Interviewer: The target is a DUF4242 domain-containing protein from Rhodobacterales.

Target sequence: MKYAVYTKWVWPNGVPSAEEMQARHRAVKSKTKAENILWWQIDENTHQSLIVYPSEDAAIEEMAQRDAMRKETIDETGHKMVEETKGPFLSIMADV

Starting nanobody: EVQLVESGGGLVQAGGSLRLSCVASGIDISLFRNAWYRQPPGNERDWVATISTGGTKYADSVKGRFTVSRDNAKNTLYLQMNSLEPEDTATYYCWDWVNEIWGQGTLVTVSS

Designer: All structures and binding outcomes here come from computation, not measurement.

Interviewer: Numbering straight along each chain, what does proline in place of the binder's Val98, in CDR3, do?

Designer: It ranks worse. Neither version has a reliable placement on the target, so contacts cannot explain why. Valine stays.

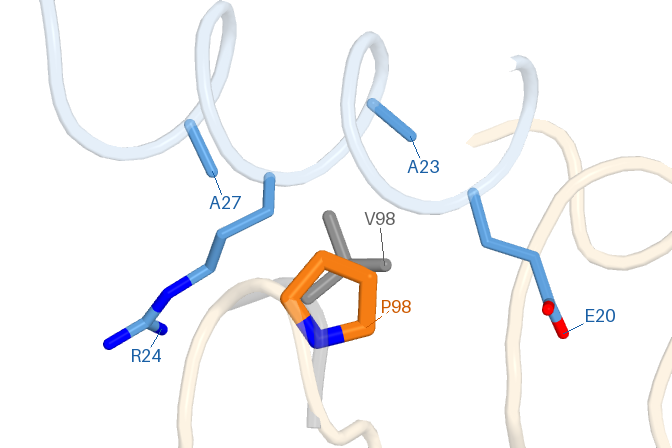
Proline in place of Val98 near target Ala23 and Arg24, with the old side chain gray, the new one orange and target residues blue. Throughout, dashed lines are the polar contacts of just the one model drawn; the description keeps to bonds found in a majority of the models.

Interviewer: What about glutamine in place of Arg33 in CDR1, with tyrosines in place of Val98 and Asn99?

Designer: Computed binding goes down. The placement remains uncertain, no single replacement can be blamed, and all three are dropped.

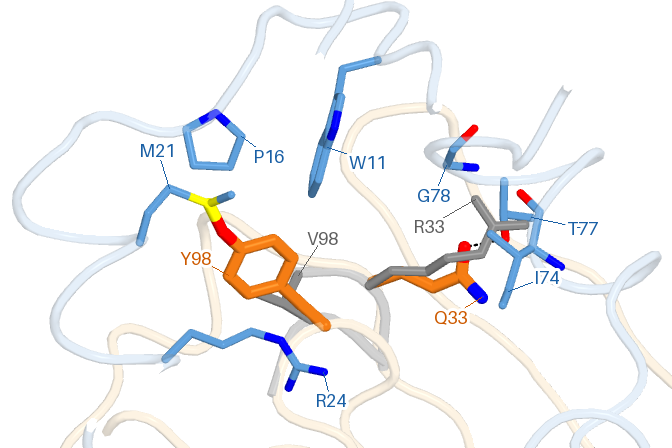
Glutamine in place of Arg33 and tyrosine in place of Val98 near target Trp11 and Arg24, with the old binder laid onto the new pose.

Interviewer: And aspartate in place of Thr53 in CDR2, leucine in place of Val98 and arginine in place of Glu100?

Designer: That combination is less likely to bind, by the model. There are still no dependable contacts to interpret, and the starting nanobody remains the parent sequence.

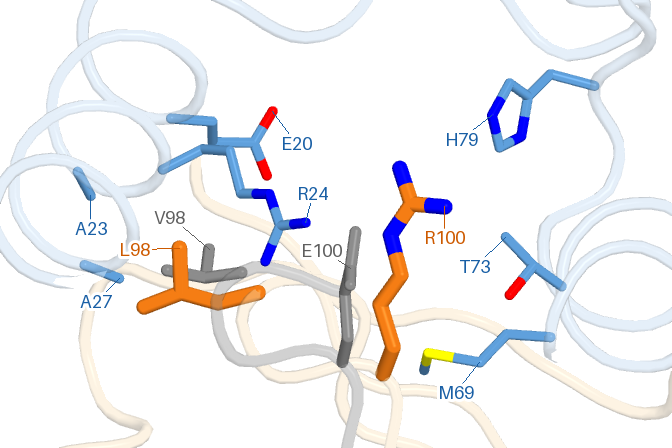
Leucine in place of Val98 and arginine in place of Glu100 near target Ala23 and Arg24.

Interviewer: How does glutamine in place of Glu100 fare alone?

Designer: It ranks better and joins the parent sequence. The binder now has a credible placement, with Gln100 in CDR3 grazing the target's Arg24. Losing a negative charge may suit a surface carrying several glutamates, though this faint contact does not establish that.

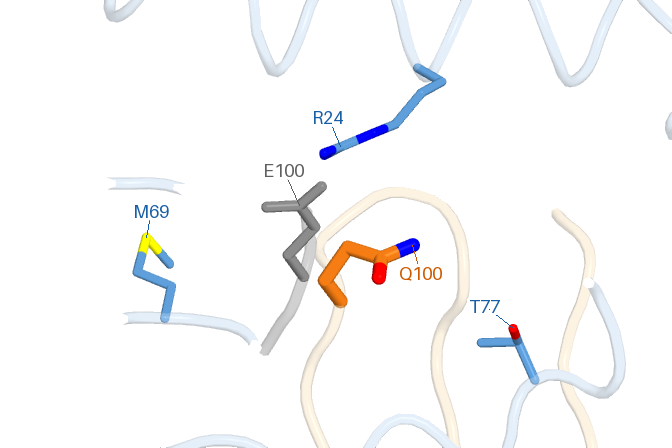
Glutamine in place of Glu100 with target Arg24, Met69 and Thr77.

Interviewer: What follows from isoleucines in place of Ser30 and Phe32 in CDR1, plus glycine in place of Ser52 in CDR2?

Designer: Computed binding goes up sharply, and all three carry forward. Phe32 rests against the target's Ala23, whereas Ile32 meets both Ala23 and Glu20. Position 30 has no consistent contact either way, and position 52 only brushes Glu20. The binder's Arg33 also gains contact with Glu20, and its Thr53 with Glu19. Smaller residues at 32 and 52 may let the loops settle against this helix, but the trial cannot divide the credit.

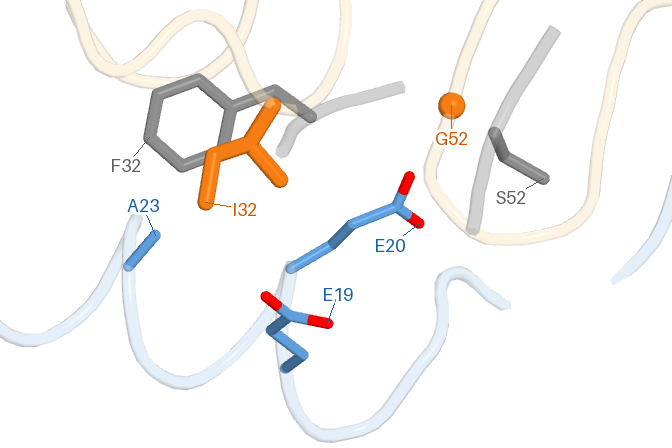
Isoleucine in place of Phe32 and glycine in place of Ser52 with target Glu19, Glu20 and Ala23.

Interviewer: Does serine in place of Thr50, in CDR2, matter?

Designer: It ranks far worse, so threonine stays. Thr50 makes no regular target contact, yet with serine the model cannot place the binder reliably. Threonine's extra methyl group might support the binder's own structure.

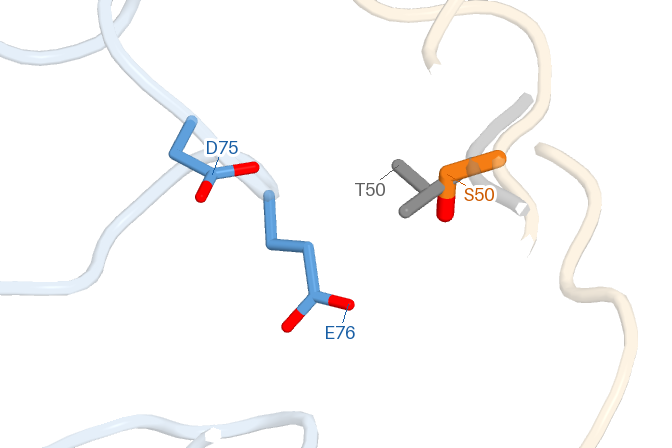
Serine in place of Thr50, laid onto the earlier pose, with target Asp75 and Glu76.

Interviewer: How about tyrosine in place of Gln100?

Designer: By the model, binding becomes much less likely. Gln100 lies against the target's Arg24 in the parent sequence, while the tyrosine version has no dependable pose. The ring may be too bulky here, and glutamine is kept.

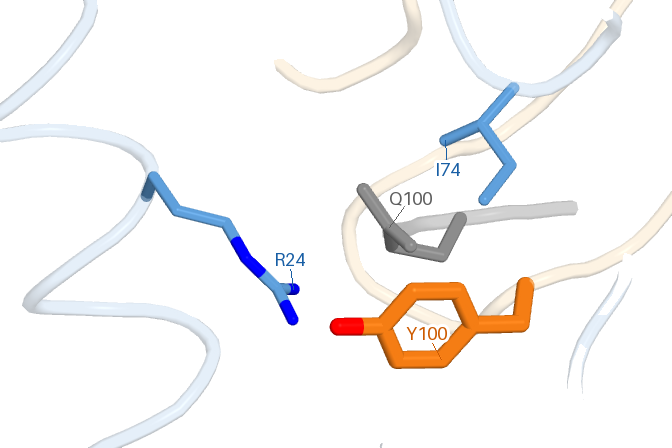
Tyrosine in place of Gln100, laid onto the earlier pose, with target Arg24 and Ile74.

Interviewer: What happens with histidine in place of Lys57, in CDR2?

Designer: Computed binding goes down steeply, and histidine is discarded. Lys57 touches the target's loop residue Asn13 and hydrogen-bonds to its backbone. With histidine the whole placement becomes doubtful, perhaps because a rigid ring fits poorly beside that loop.

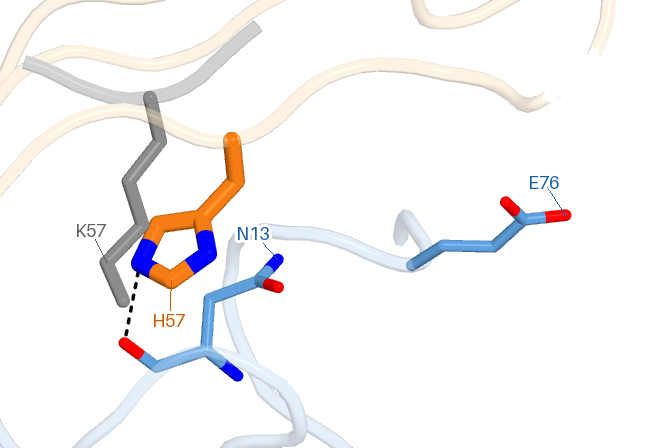
Histidine in place of Lys57 with target Asn13 and Glu76.

Interviewer: Suppose we have proline in place of Arg33, serine in place of Gly54 and isoleucine in place of Val98?

Designer: The result ranks much worse, and none is kept. In the parent sequence, Arg33 lies against the target's Pro16 and forms a salt bridge with Glu20. Val98 touches Ala23 and hydrogen-bonds through its backbone to Arg24, while Gly54 has no stable contact. The variant cannot be placed with confidence. Proline cannot make the salt bridge, a plausible cause that this trial does not isolate.

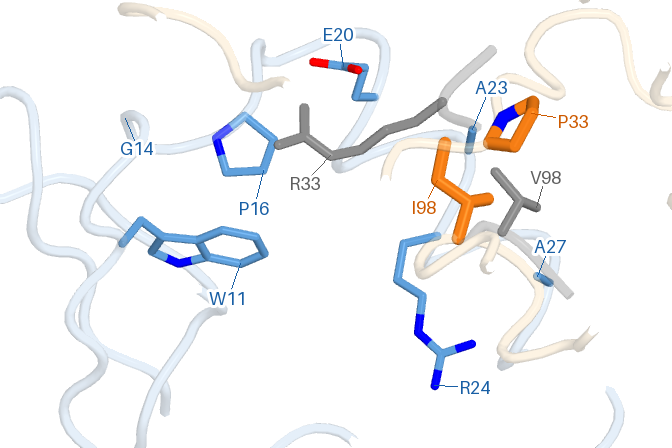
Proline in place of Arg33 and isoleucine in place of Val98 with target Pro16, Glu20, Ala23 and Arg24.

Interviewer: And asparagine in place of Lys57?

Designer: This version is more likely to bind, by the model, and becomes the parent sequence. Asn57 still sits against the target's Asn13 but lacks lysine's hydrogen bond, so that bond appears dispensable. A small amide may fit better than long lysine or histidine's ring, though the contacts alone don't explain the gain.

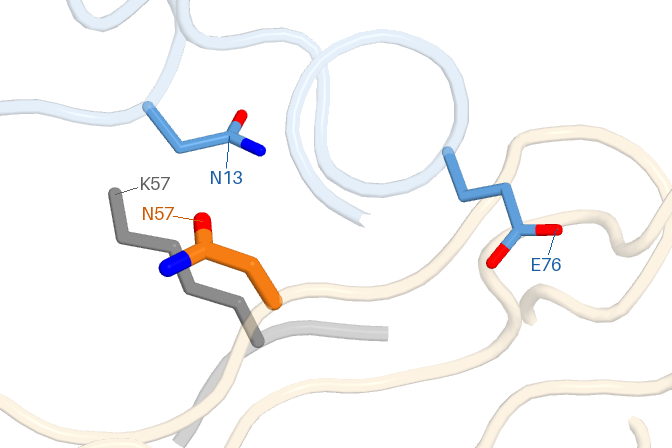
Asparagine in place of Lys57 with target Asn13 and Glu76.

Interviewer: What does proline in place of Val98 do in this parent sequence?

Designer: The ranking is essentially unchanged, and valine stays. Proline preserves both the contact with the target's Ala23 and the backbone hydrogen bond to Arg24. Elsewhere, the binder's Ile32 loses Ala23 and its Tyr37 loses Thr77. The same replacement hurts the starting nanobody, so its effect depends on the surrounding sequence.

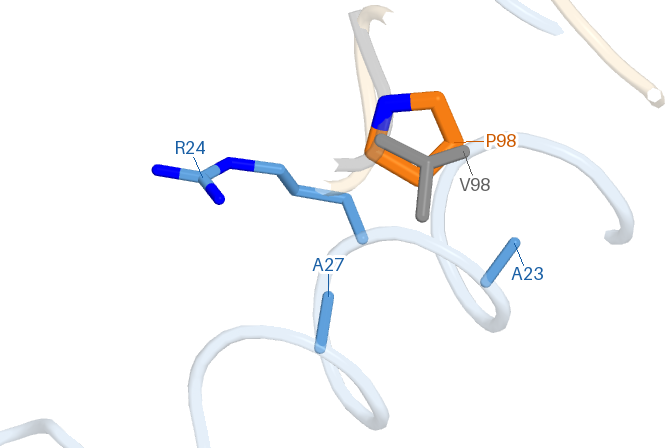
Proline in place of Val98 with target Ala23, Arg24 and Ala27.

Interviewer: How does the binder fare with valine in place of Ile32, proline in place of Gly52 and leucine in place of Gln100?

Designer: Far worse in the ranking, so the parent sequence stands. There, Ile32 spans the target's Glu19, Glu20 and Ala23, Gly52 skims Glu20, and Gln100 meets Arg24. The variant has no trustworthy pose. A shorter side chain, a stiffer loop or a lost amide could each contribute.

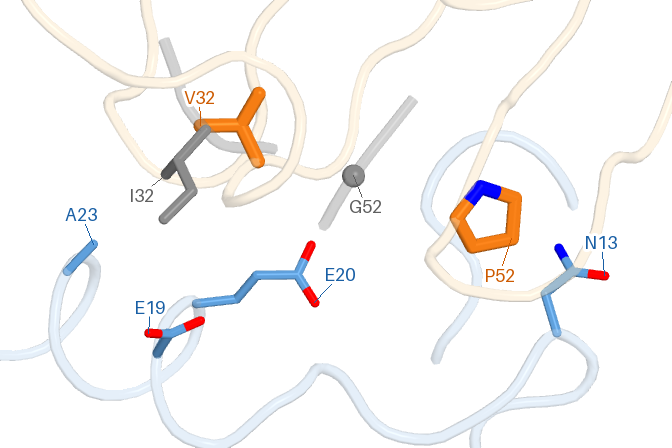
Valine in place of Ile32 and proline in place of Gly52 with target Glu19, Glu20 and Ala23.

Interviewer: And just threonine in place of Ile32?

Designer: Computed binding goes down a long way, and isoleucine remains. Its contacts with three target residues shrink to a faint touch on Glu20. Threonine is also branched but smaller and polar, suggesting that this spot needs enough nonpolar surface to cover Ala23 and the glutamates' carbon stems.

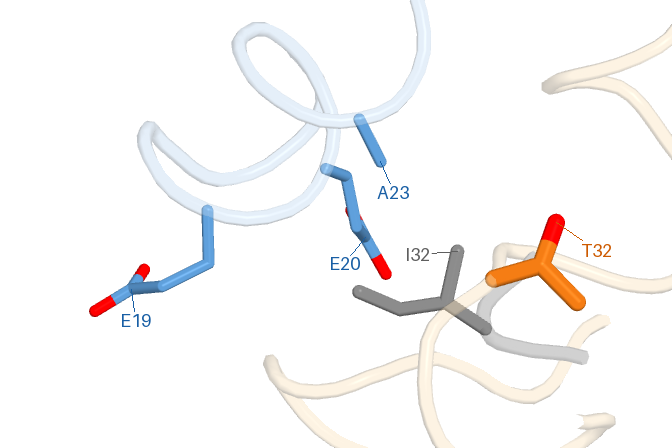
Threonine in place of Ile32 with target Glu19, Glu20 and Ala23.

Interviewer: What about serine in place of Ile29, in CDR1?

Designer: It ranks about level and is not adopted. Neither residue consistently reaches the target. The binder's Arg33 gains a salt bridge with the target's Glu76, which its Trp47 now touches too. Meanwhile Ile32 loses Glu19 and Ala23, and Tyr37 loses Thr77. These shifts may offset one another.

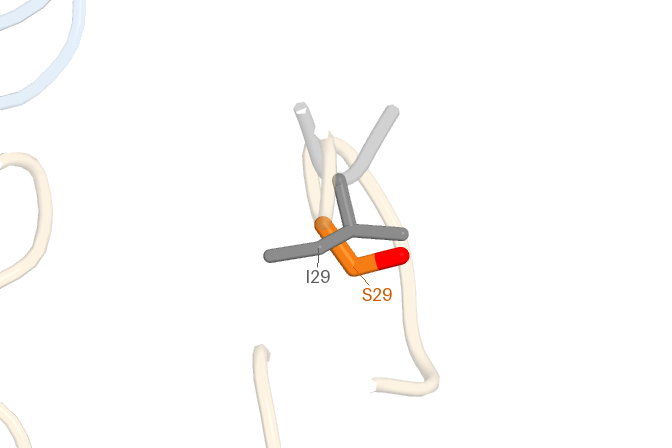
Serine in place of Ile29, with no target residue close enough to draw.

Interviewer: What comes of serine in place of Gly52, restoring the original residue?

Designer: The model finds it less likely to bind, so glycine stays. Both only brush the target's Glu20, so the contacts don't explain the difference. Glycine's small size or backbone freedom may help position the neighboring Thr53.

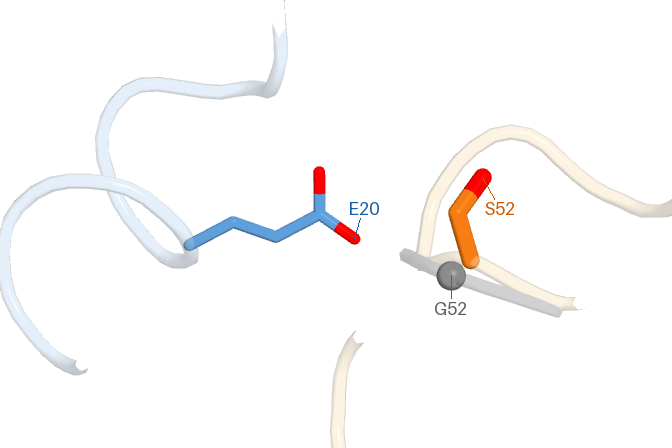
Serine in place of Gly52 with target Glu20.

Interviewer: And phenylalanine in place of Ile29?

Designer: Computed binding holds steady, and isoleucine is retained. The ring makes no lasting target contact either. With serine also tolerated, this position seems to matter little to the interface.

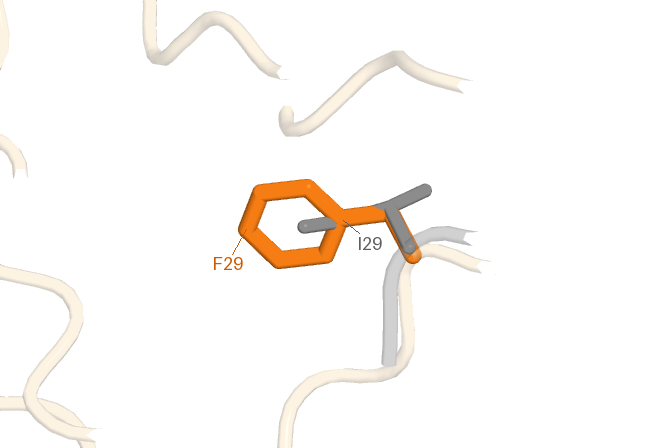
Phenylalanine in place of Ile29, with no target residue close enough to draw.

Interviewer: What about lysine in place of Arg33, with arginines in place of Gly52 and Gln100?

Designer: That set ranks far worse and is dropped. The placement becomes unreliable, and with it the parent sequence's contacts from these positions to the target's Pro16, Glu20 and Arg24. Lysine keeps the charge but not arginine's flat end, Arg52 may crowd the loop, and Arg100 could repel Arg24. Their effects cannot be separated.

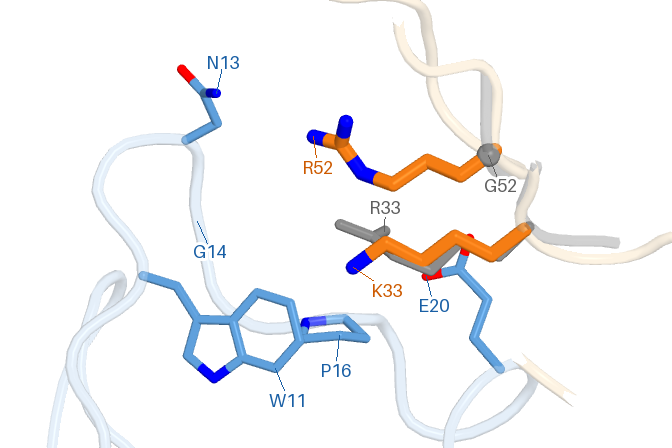
Lysine in place of Arg33 and arginine in place of Gly52, laid onto the earlier pose, with target Pro16 and Glu20.

Interviewer: Which design comes out best overall?

Designer: The one with Ile30, Ile32, Gly52, Asn57 and Gln100. It ranks far better than the start, with a moderately confident predicted interface.

Its sequence: EVQLVESGGGLVQAGGSLRLSCVASGIDIILIRNAWYRQPPGNERDWVATIGTGGTNYADSVKGRFTVSRDNAKNTLYLQMNSLEPEDTATYYCWDWVNQIWGQGTLVTVSS

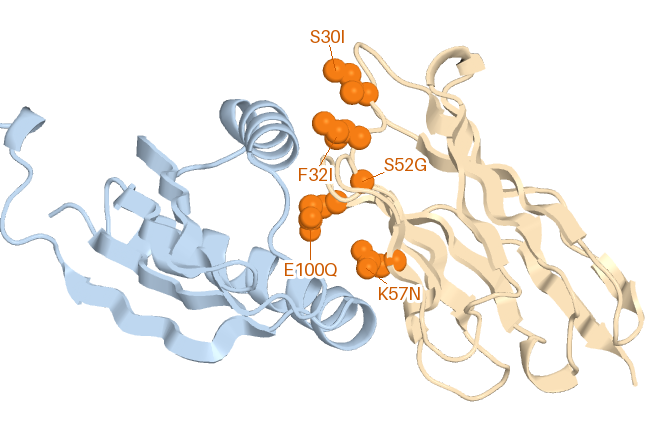
The whole final complex, with the target pale blue, the binder pale orange and side chains that differ from the start as orange spheres.

Interviewer: What does this target want from a binder?

Designer: The predictions favor close coverage of the target helix around Glu20. The binder supplies nonpolar Ile32 against Glu19, Glu20 and Ala23, positive Arg33 paired with Glu20, and Thr53 hydrogen-bonding to Ser17 and, through its backbone, Glu20. Valine or proline at 98 meets Ala23 and Arg24. Neutral amides suit position 57, beside Asn13, and position 100, beside Arg24. Gly52 and Thr50 are preferred despite little or no direct contact.

The binder's large aromatic Trp97 lies against the target's Trp11, Pro16, Glu20, Met21 and Arg24. Its Tyr37, Arg45, Trp95 and Trp102 cover the helical patch of Thr73, Glu76 and Thr77. No trial varies these binder residues, so their importance is inferred from the structure alone.

The predictions argue against threonine at 32, serine at 50 or 52, histidine at 57, and tyrosine or glutamate at 100. Replacing Arg33 also looks risky, although it only ever changes alongside other residues.